# Substitutions in a minibinder against an Allomyces F5/8 type C domain

The target was an F5/8 type C domain-containing protein from Allomyces macrogynus.

Target sequence: MTSLLGDNCTDIRVTSVLYNNIAESGPQNMTDGDPSTAWFSADERPHVIKIHFRRPVHVHAVTMAFVENRGALSCTVAVPSVPTWTMRPKHALTEPQTFVAPDNVKAVALNLLSIMIPRGSGTVLGQVAISHLDVVGVEAQPVPHPAE

Starting minibinder: SMTKKERLAEVLKKYLEKKGIKIDEEPDVWEFGDEYIADYKYKGKIYFILEEELEEIEKELEQ

Co-folded model of the target and the binder:
């Protein structure tokens, strides 16, 4: 099992960025390996993280870390063909938190993973900020070894 | 017949055209549980629109 947010991850999009300042507060800050940087959202609408994979994957776990006072009580993960998966983070904890996927989620090969923080689910100020995000799992089909 | 996904995509395209917004790429509409969410990219920025907002826009376009 390994991080799925490497070369197979083609895009990460978020609902909003504080002051539209992508360089300072954009989604790239969730995956840059620097805990002092974060994605900061801009408003109280439901917050969505949309992740695209070029090749299908099986998701085994999600890890996230919040900025102090910018956490969430609930995150809902959409996976095709199965009920949504709910993660219940400790919103005040700034250390990384890992959520193991249910078996029915692990069984799905997917190219799109979506995570929503629903309205009212727990930002203290209506904003969220995530300093670290990772998705761990496997690619659905191993690439065959070349004969040489 | 047009699927709900296709209808909502058309609603979004009509709205953006009416507002004079020339998007950077084709918009996307995808399922989140039992609802749809859309996004588009304009001048390098990403904009999300929820299904209920698209339905409100659809009503405005019909006026």
């Amino acid at each position: 099992m390994t991080s799925l947010l490497g070369d197979n991850c083609t895009d990460i999009r978020v609902t909003s960025v504080l002051y539209n300042n992508i360089a300072e507060s954009g989604p790239q800050n969730m995956t840059d390996g620097d805990p002092s940087t974060a994605w900061f959202s801009a408003d109280e609408r439901p917050h969505v993280i949309k992740i695209h994979f070029r090749r299908p994957v099986h998701v085994h776990a999600v890890t996230m870390a919040f900025v102090e006072n910018r956490g969430a009580l609930s995150c809902t993960v959409a996976v095709p063909s199965v009920p949504t998966w709910t993660m219940r983070p400790k919103h005040a904890l700034t250390e990384p938190q890992t959520f193991v996927a249910p078996d029915n989620v692990k069984a799905v090969a997917l190219n799109l993973l979506s995570i929503m923080i629903p309205r009212g689910s727990g930002t203290v100020l209506g904003q969220v900020a995530i300093s670290h995000l990772d998705v761990v799992g496997v690619e659905a089909q191993p690439v065959p070894h070349p004969a040489e | 017949s047009m699927t709900k996904k296709e209808r909502l995509a058309e609603v979004l395209k009509k709205y953006l055209e009416k507002k004079g917004i020339k998007i950077d790429e084709e918009p996307d509409v995808w399922e989140f549980g039992d609802e749809y969410i859309a996004d588009y990219k304009y001048k390098g920025k990403i904009y999300f629109i929820l299904e209920e907002e698209l339905e409100e826009i659809e009503k405005e376009l019909e006026q």

Every structure and effect reported here came from computation, with nothing measured.

## Step 1: W30F

We began with W30F, in the binder's first strand. The tryptophan lay against target K50 and L112 and hydrogen-bonded to S114. Following W30F, the complex was predicted to be far less stable, so the starting design remained our template. No reliable binding mode emerged. Phenylalanine is smaller and lacks the indole NH, so size, hydrogen bonding or both may have mattered.

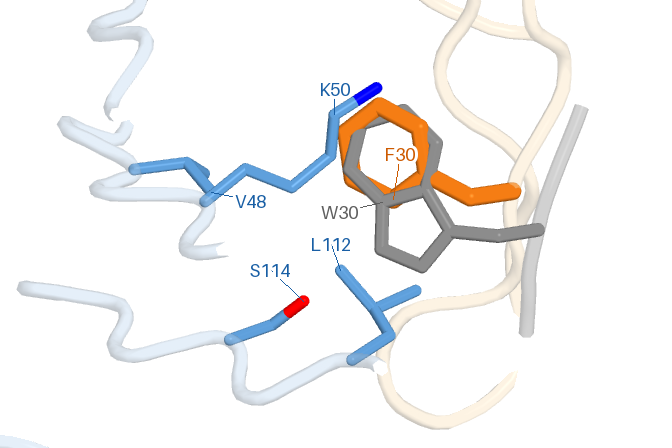
W30F near target K50, L112 and S114, with the old side chain gray, the new one orange and target residues blue. Dashes in these pictures mark polar contacts in a single prediction; the text counts only contacts that most of the models share.

## Step 2: I49F

Next came I49F, in the third strand, where isoleucine only grazed target R45. Predicted affinity held about level, and we kept the template. The phenylalanine found no lasting partner, suggesting that this position contributed little directly.

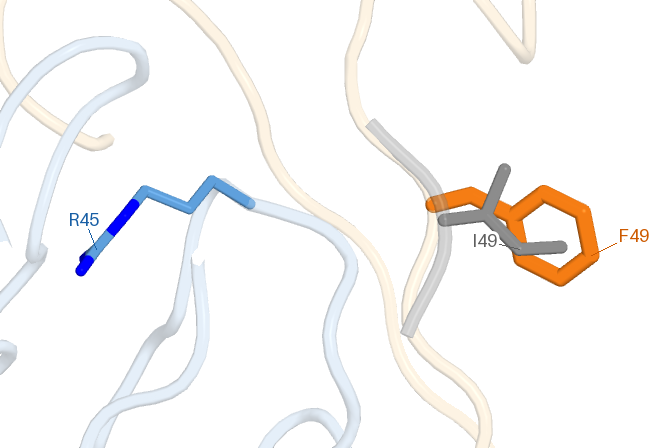
I49F beside target R45.

## Step 3: D28I+F32L

D28I+F32L changed the first strand. D28 formed a salt bridge with target K50, while F32 covered T76, V77, A78, S114, I115 and M116. Predicted engagement of the target waned sharply, and we dropped the pair. The variant could not be placed with confidence. Losing the charge or the broad ring could each explain that.

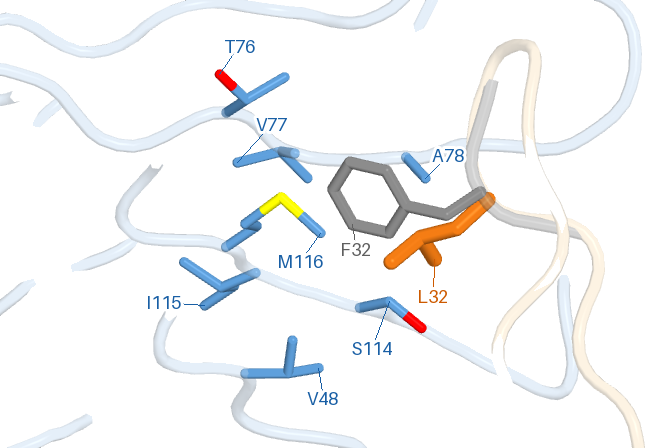
F32L, overlaid on the template's pose, near target T76, A78, I115 and M116.

## Step 4: I46W

I46W enlarged a third-strand residue that rested on target R13. What happened to modelled binding was that it went down steeply, so isoleucine stayed. Tryptophan still touched R13, but binder E25 lost its salt bridge to that arginine. Perhaps the bulky ring disturbed the arrangement around it.

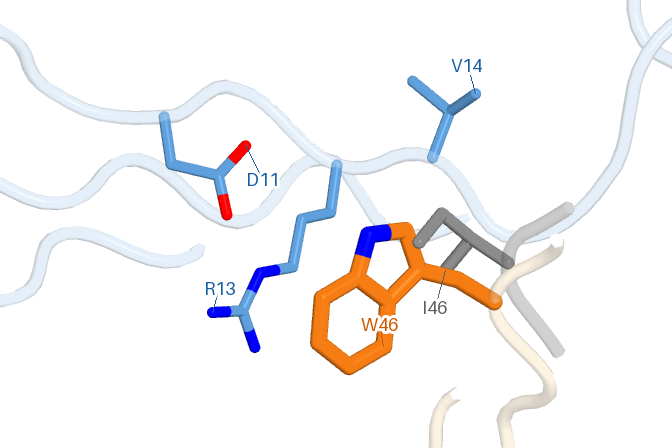
I46W with target D11, R13 and V14.

## Step 5: F48W+I49D

Now consider F48W+I49D. F48 sat among target R13, V14, T15, V48 and K50, with a backbone hydrogen bond to R45, which I49 brushed. The pair was predicted to strongly disfavor complex formation and was discarded. No dependable pose remained. Tryptophan may have been too large, or aspartate, a poor strand former, may have unsettled the sheet.

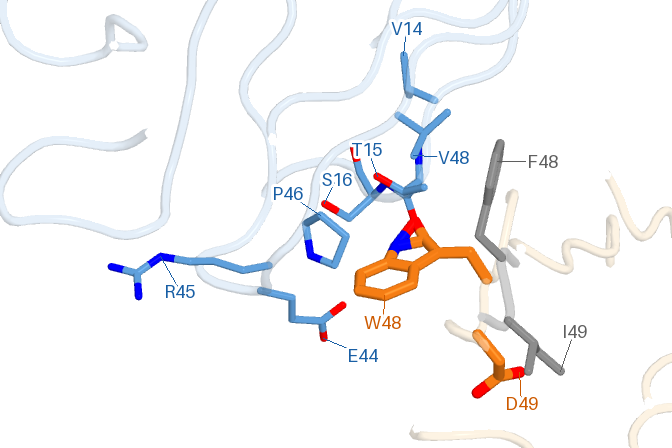
F48W+I49D near target V14, T15, R45 and V48.

## Step 6: K41M

K41M removed a second-strand charge that made only glancing contact with target R13. Following K41M, the modelled complex was much less stable, and we retained lysine. The variant had no convincing placement, a result that so faint a contact did not explain.

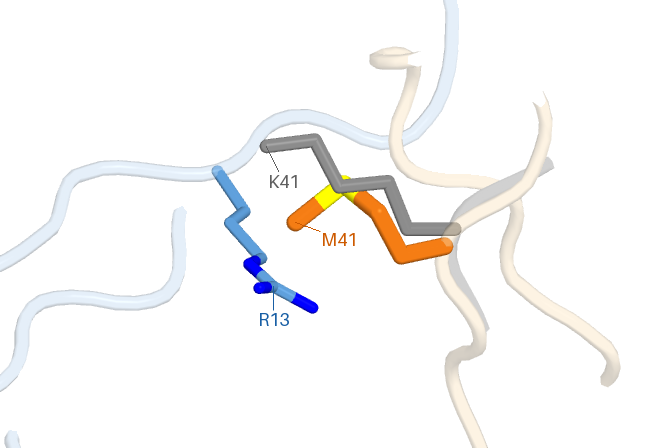
K41M, overlaid on the template's pose, beside target R13.

## Step 7: E35M

E35M replaced a second-strand glutamate that had no consistent contact with the target. As a result, predicted affinity increased, and this variant became the template. M35 settled against target M116, although binder F32 lost touch with V77. A flexible, nonpolar side chain probably suited the target's methionine better than a carboxylate did, extending the hydrophobic interface.

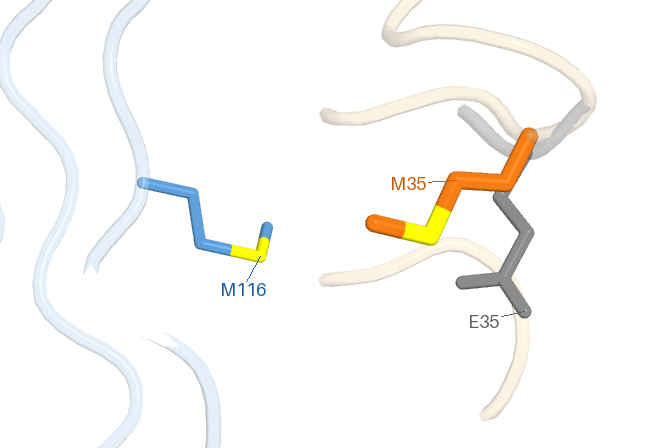
E35M beside target M116.

## Step 8: I46T+E52F

On that template we tried I46T+E52F. I46 leaned on target R13, and E52, in the second helix, now paired with target R119. Computed engagement waned severely, and neither substitution was kept. The binding mode became uncertain. Smaller, more polar threonine may have covered R13 poorly, but the simultaneous change at position 52 prevented us from assigning the cause.

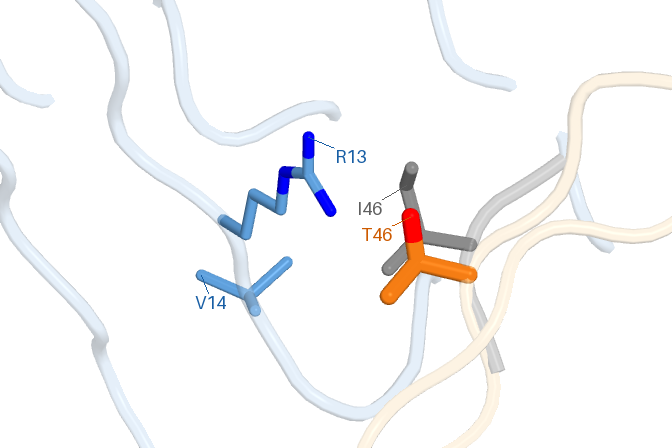
I46T near target R13 and V14.

## Step 9: I49F

We returned to I49F, this time with M35 present and I49 making no regular target contact. Predicted binding essentially stayed put, as did the template. The ring again found no steady partner, consistent with a position outside the working interface.

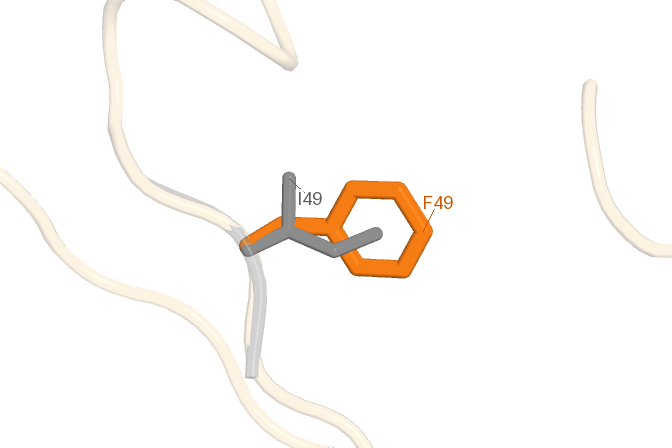
I49F, with no target residue close enough to draw.

## Step 10: F48S+E52T

F48S+E52T put small polar residues in place of the ring lying across target R13, V14, T15, V48 and K50, and of the glutamate paired with R119. The prediction was that this heavily disfavored complex formation, so we set it aside. No trustworthy pose was found. Serine would leave much of the ring's patch uncovered, a plausible cause that this pair could not isolate.

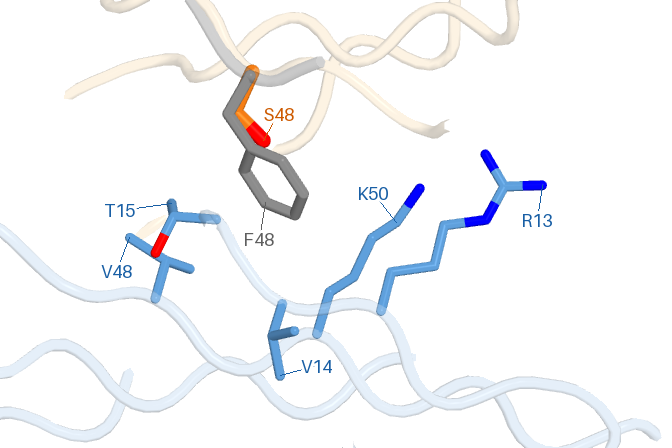
F48S, overlaid on the template's pose, near target R13, T15, V48 and K50.

## Step 11: D39W+L50W

In D39W+L50W, the second-strand aspartate had bridged target R13 and K50, and the third-strand leucine had touched P46. Following these substitutions, the complex was expected to be far less stable, and the template stood. The variant lacked a credible pose. Removing an acid between positive charges looked costly, though either tryptophan might also have crowded the interface.

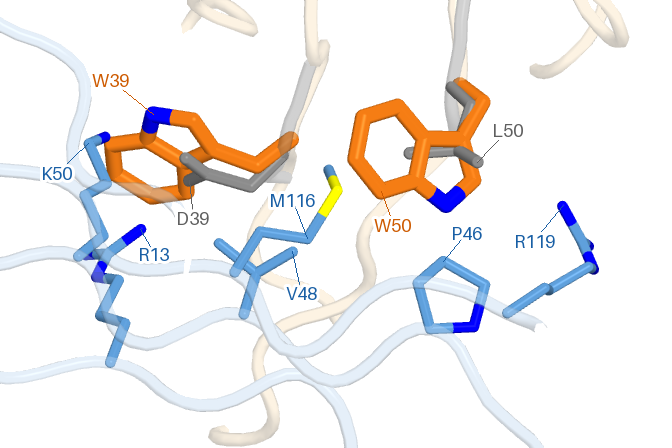
D39W+L50W, overlaid on the template's pose, near target R13, P46, K50 and M116.

## Step 12: F32K

F32K placed a charge where the ring covered target T76, A78, S114, I115 and M116. Predicted affinity decreased greatly, so phenylalanine stayed. The binder's position could no longer be resolved. Together with the earlier leucine pair, this suggested that the uncharged patch preferred a broad, nonpolar ring.

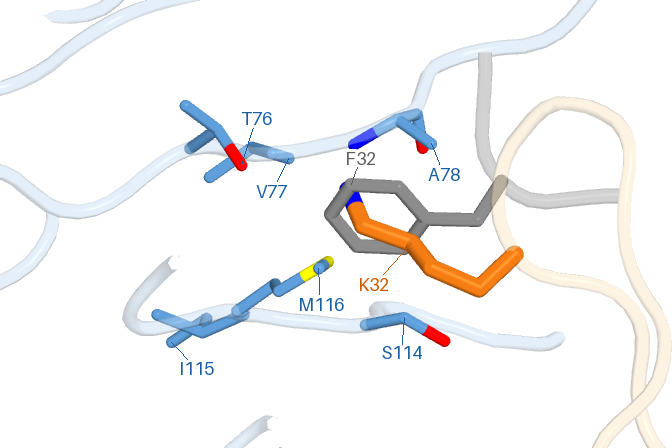
F32K near target T76, A78, S114, I115 and M116.

## Step 13: E52D

E52D shortened the acid that reached target R119. Modelled engagement persisted about unchanged, and we stayed with glutamate. Aspartate made no stable contact, so the salt bridge appeared dispensable. That shifted suspicion toward I46T and F48S in the earlier pairs, without proving either responsible.

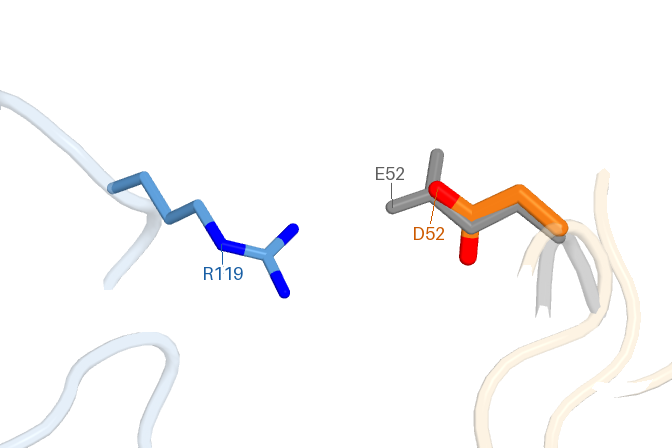
E52D beside target R119.

## Step 14: E25Y+E52R

E25Y+E52R replaced the loop glutamate paired with target R13 and the helix glutamate paired with R119. Predicted binding went down a long way, and we left both behind. No pose was well supported. The missing E25 bridge was a candidate, echoing I46W, but an arginine at position 52 might also have repelled R119.

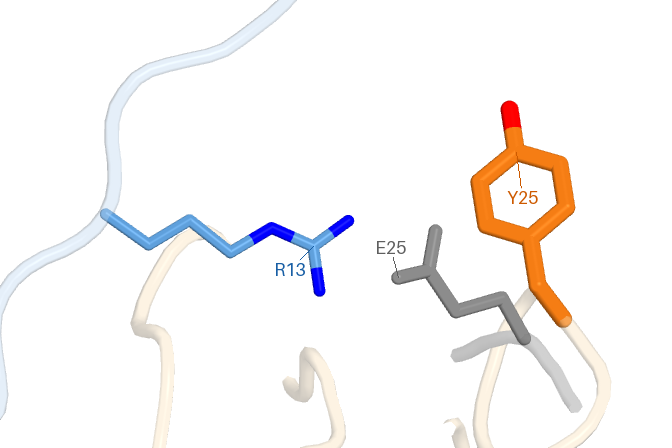
E25Y beside target R13.

## Step 15: E31P+L50F

Then came E31P+L50F. E31, in the first strand, skimmed target A78, and L50 rested on P46. The pair was predicted to favor complex formation and became the new template. P31 still only skimmed A78, whereas F50 reached V48 and M116 as well as P46. Wider nonpolar packing was a likely reason, although proline could have helped by stiffening the backbone, and neither was tested alone.

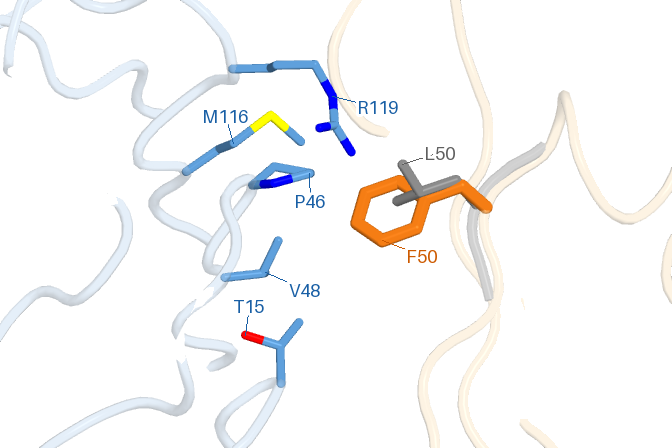
L50F near target P46, V48 and M116.

## Step 16: W30E+I46E

W30E+I46E introduced acids where tryptophan met target K50, L112 and S114 and isoleucine met R13. Following this pair, the computed complex was much less stable, and we did not carry it forward. No clear binding mode survived. Opposite charges nearby apparently could not make up for the lost packing, though the two effects were inseparable.

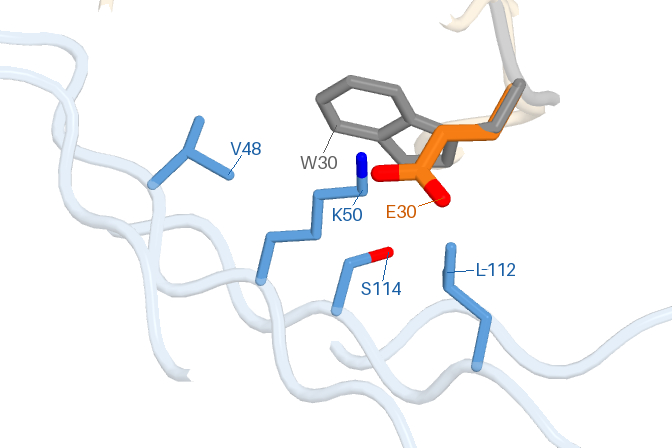
W30E, overlaid on the template's pose, near target K50, L112 and S114.

## Step 17: Y40F

Y40F removed the hydroxyl from a second-strand residue with no persistent target contact. Predicted affinity roughly held, and the template kept tyrosine. Phenylalanine also stayed out of the interface, so the hydroxyl seemed unimportant for recognition.

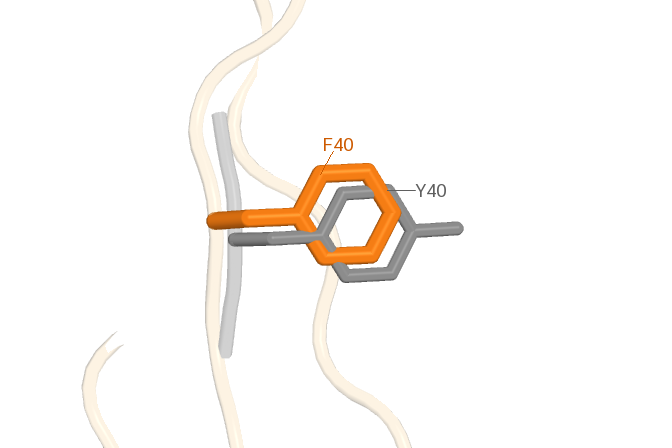
Y40F, with no target residue close enough to draw.

## Step 18: W30D

W30D put a short acid in place of the ring that lay on target K50 and L112 and hydrogen-bonded to S114. Predicted engagement waned drastically, so tryptophan remained. Again the binder had no reliable placement. Like phenylalanine and glutamate, aspartate presumably could not reproduce the indole's combination of broad surface and hydrogen-bond donor.

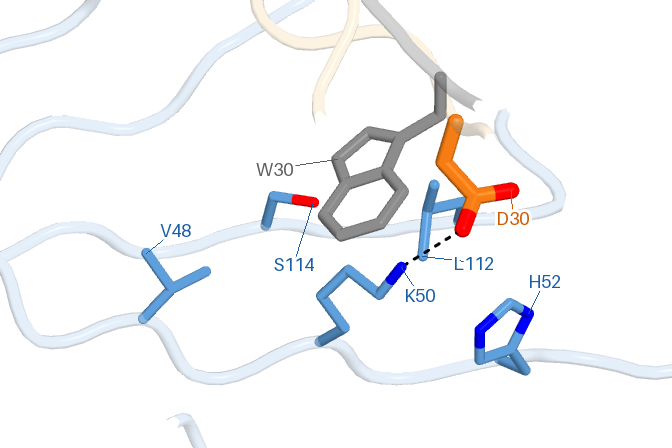
W30D near target K50, H52, L112 and S114.

## The resulting design

The best design carried E31P+E35M+L50F. It was predicted to bind far better than the starting minibinder, with a confidently modelled interface.

Final sequence: SMTKKERLAEVLKKYLEKKGIKIDEEPDVWPFGDMYIADYKYKGKIYFIFEEELEEIEKELEQ

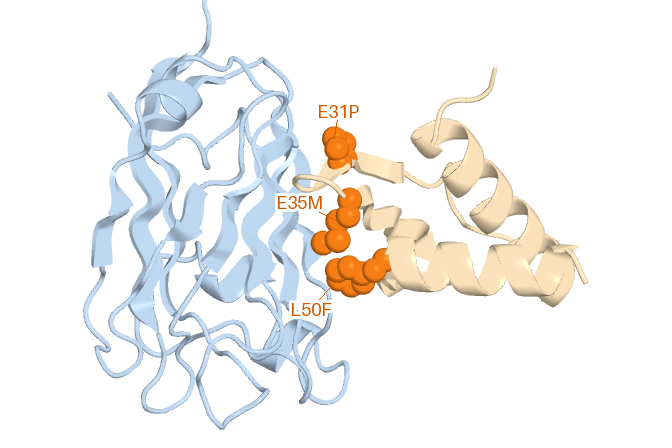
The whole final complex, with the target pale blue, the binder pale orange and side chains that differ from the start as orange spheres.

So what did this target want? The predictions favored a binder sheet presenting aromatic side chains: W30 against target K50, L112 and S114, F32 over the patch from T76 and A78 to M116, and F48 across R13 to T15, V48 and K50. They also favored nonpolar coverage around target M116, supplied by M35 and by F50, which arrived together with P31.

Around target R13 and K50, the favored designs kept the acids E25, D28 and D39, although these were only ever replaced in paired substitutions. They also kept a medium-sized hydrophobic residue, I46, on R13, and retained K41 for reasons the contacts left unclear. Binder K45 hydrogen-bonded to target N20 but was never varied.

Positions 40, 49 and 52 tolerated the single substitutions tried, without predicted gain. The changes to avoid, by these predictions, were shrinking or charging the aromatic anchors, adding bulk at position 46, and giving up the acids that faced target R13 and K50.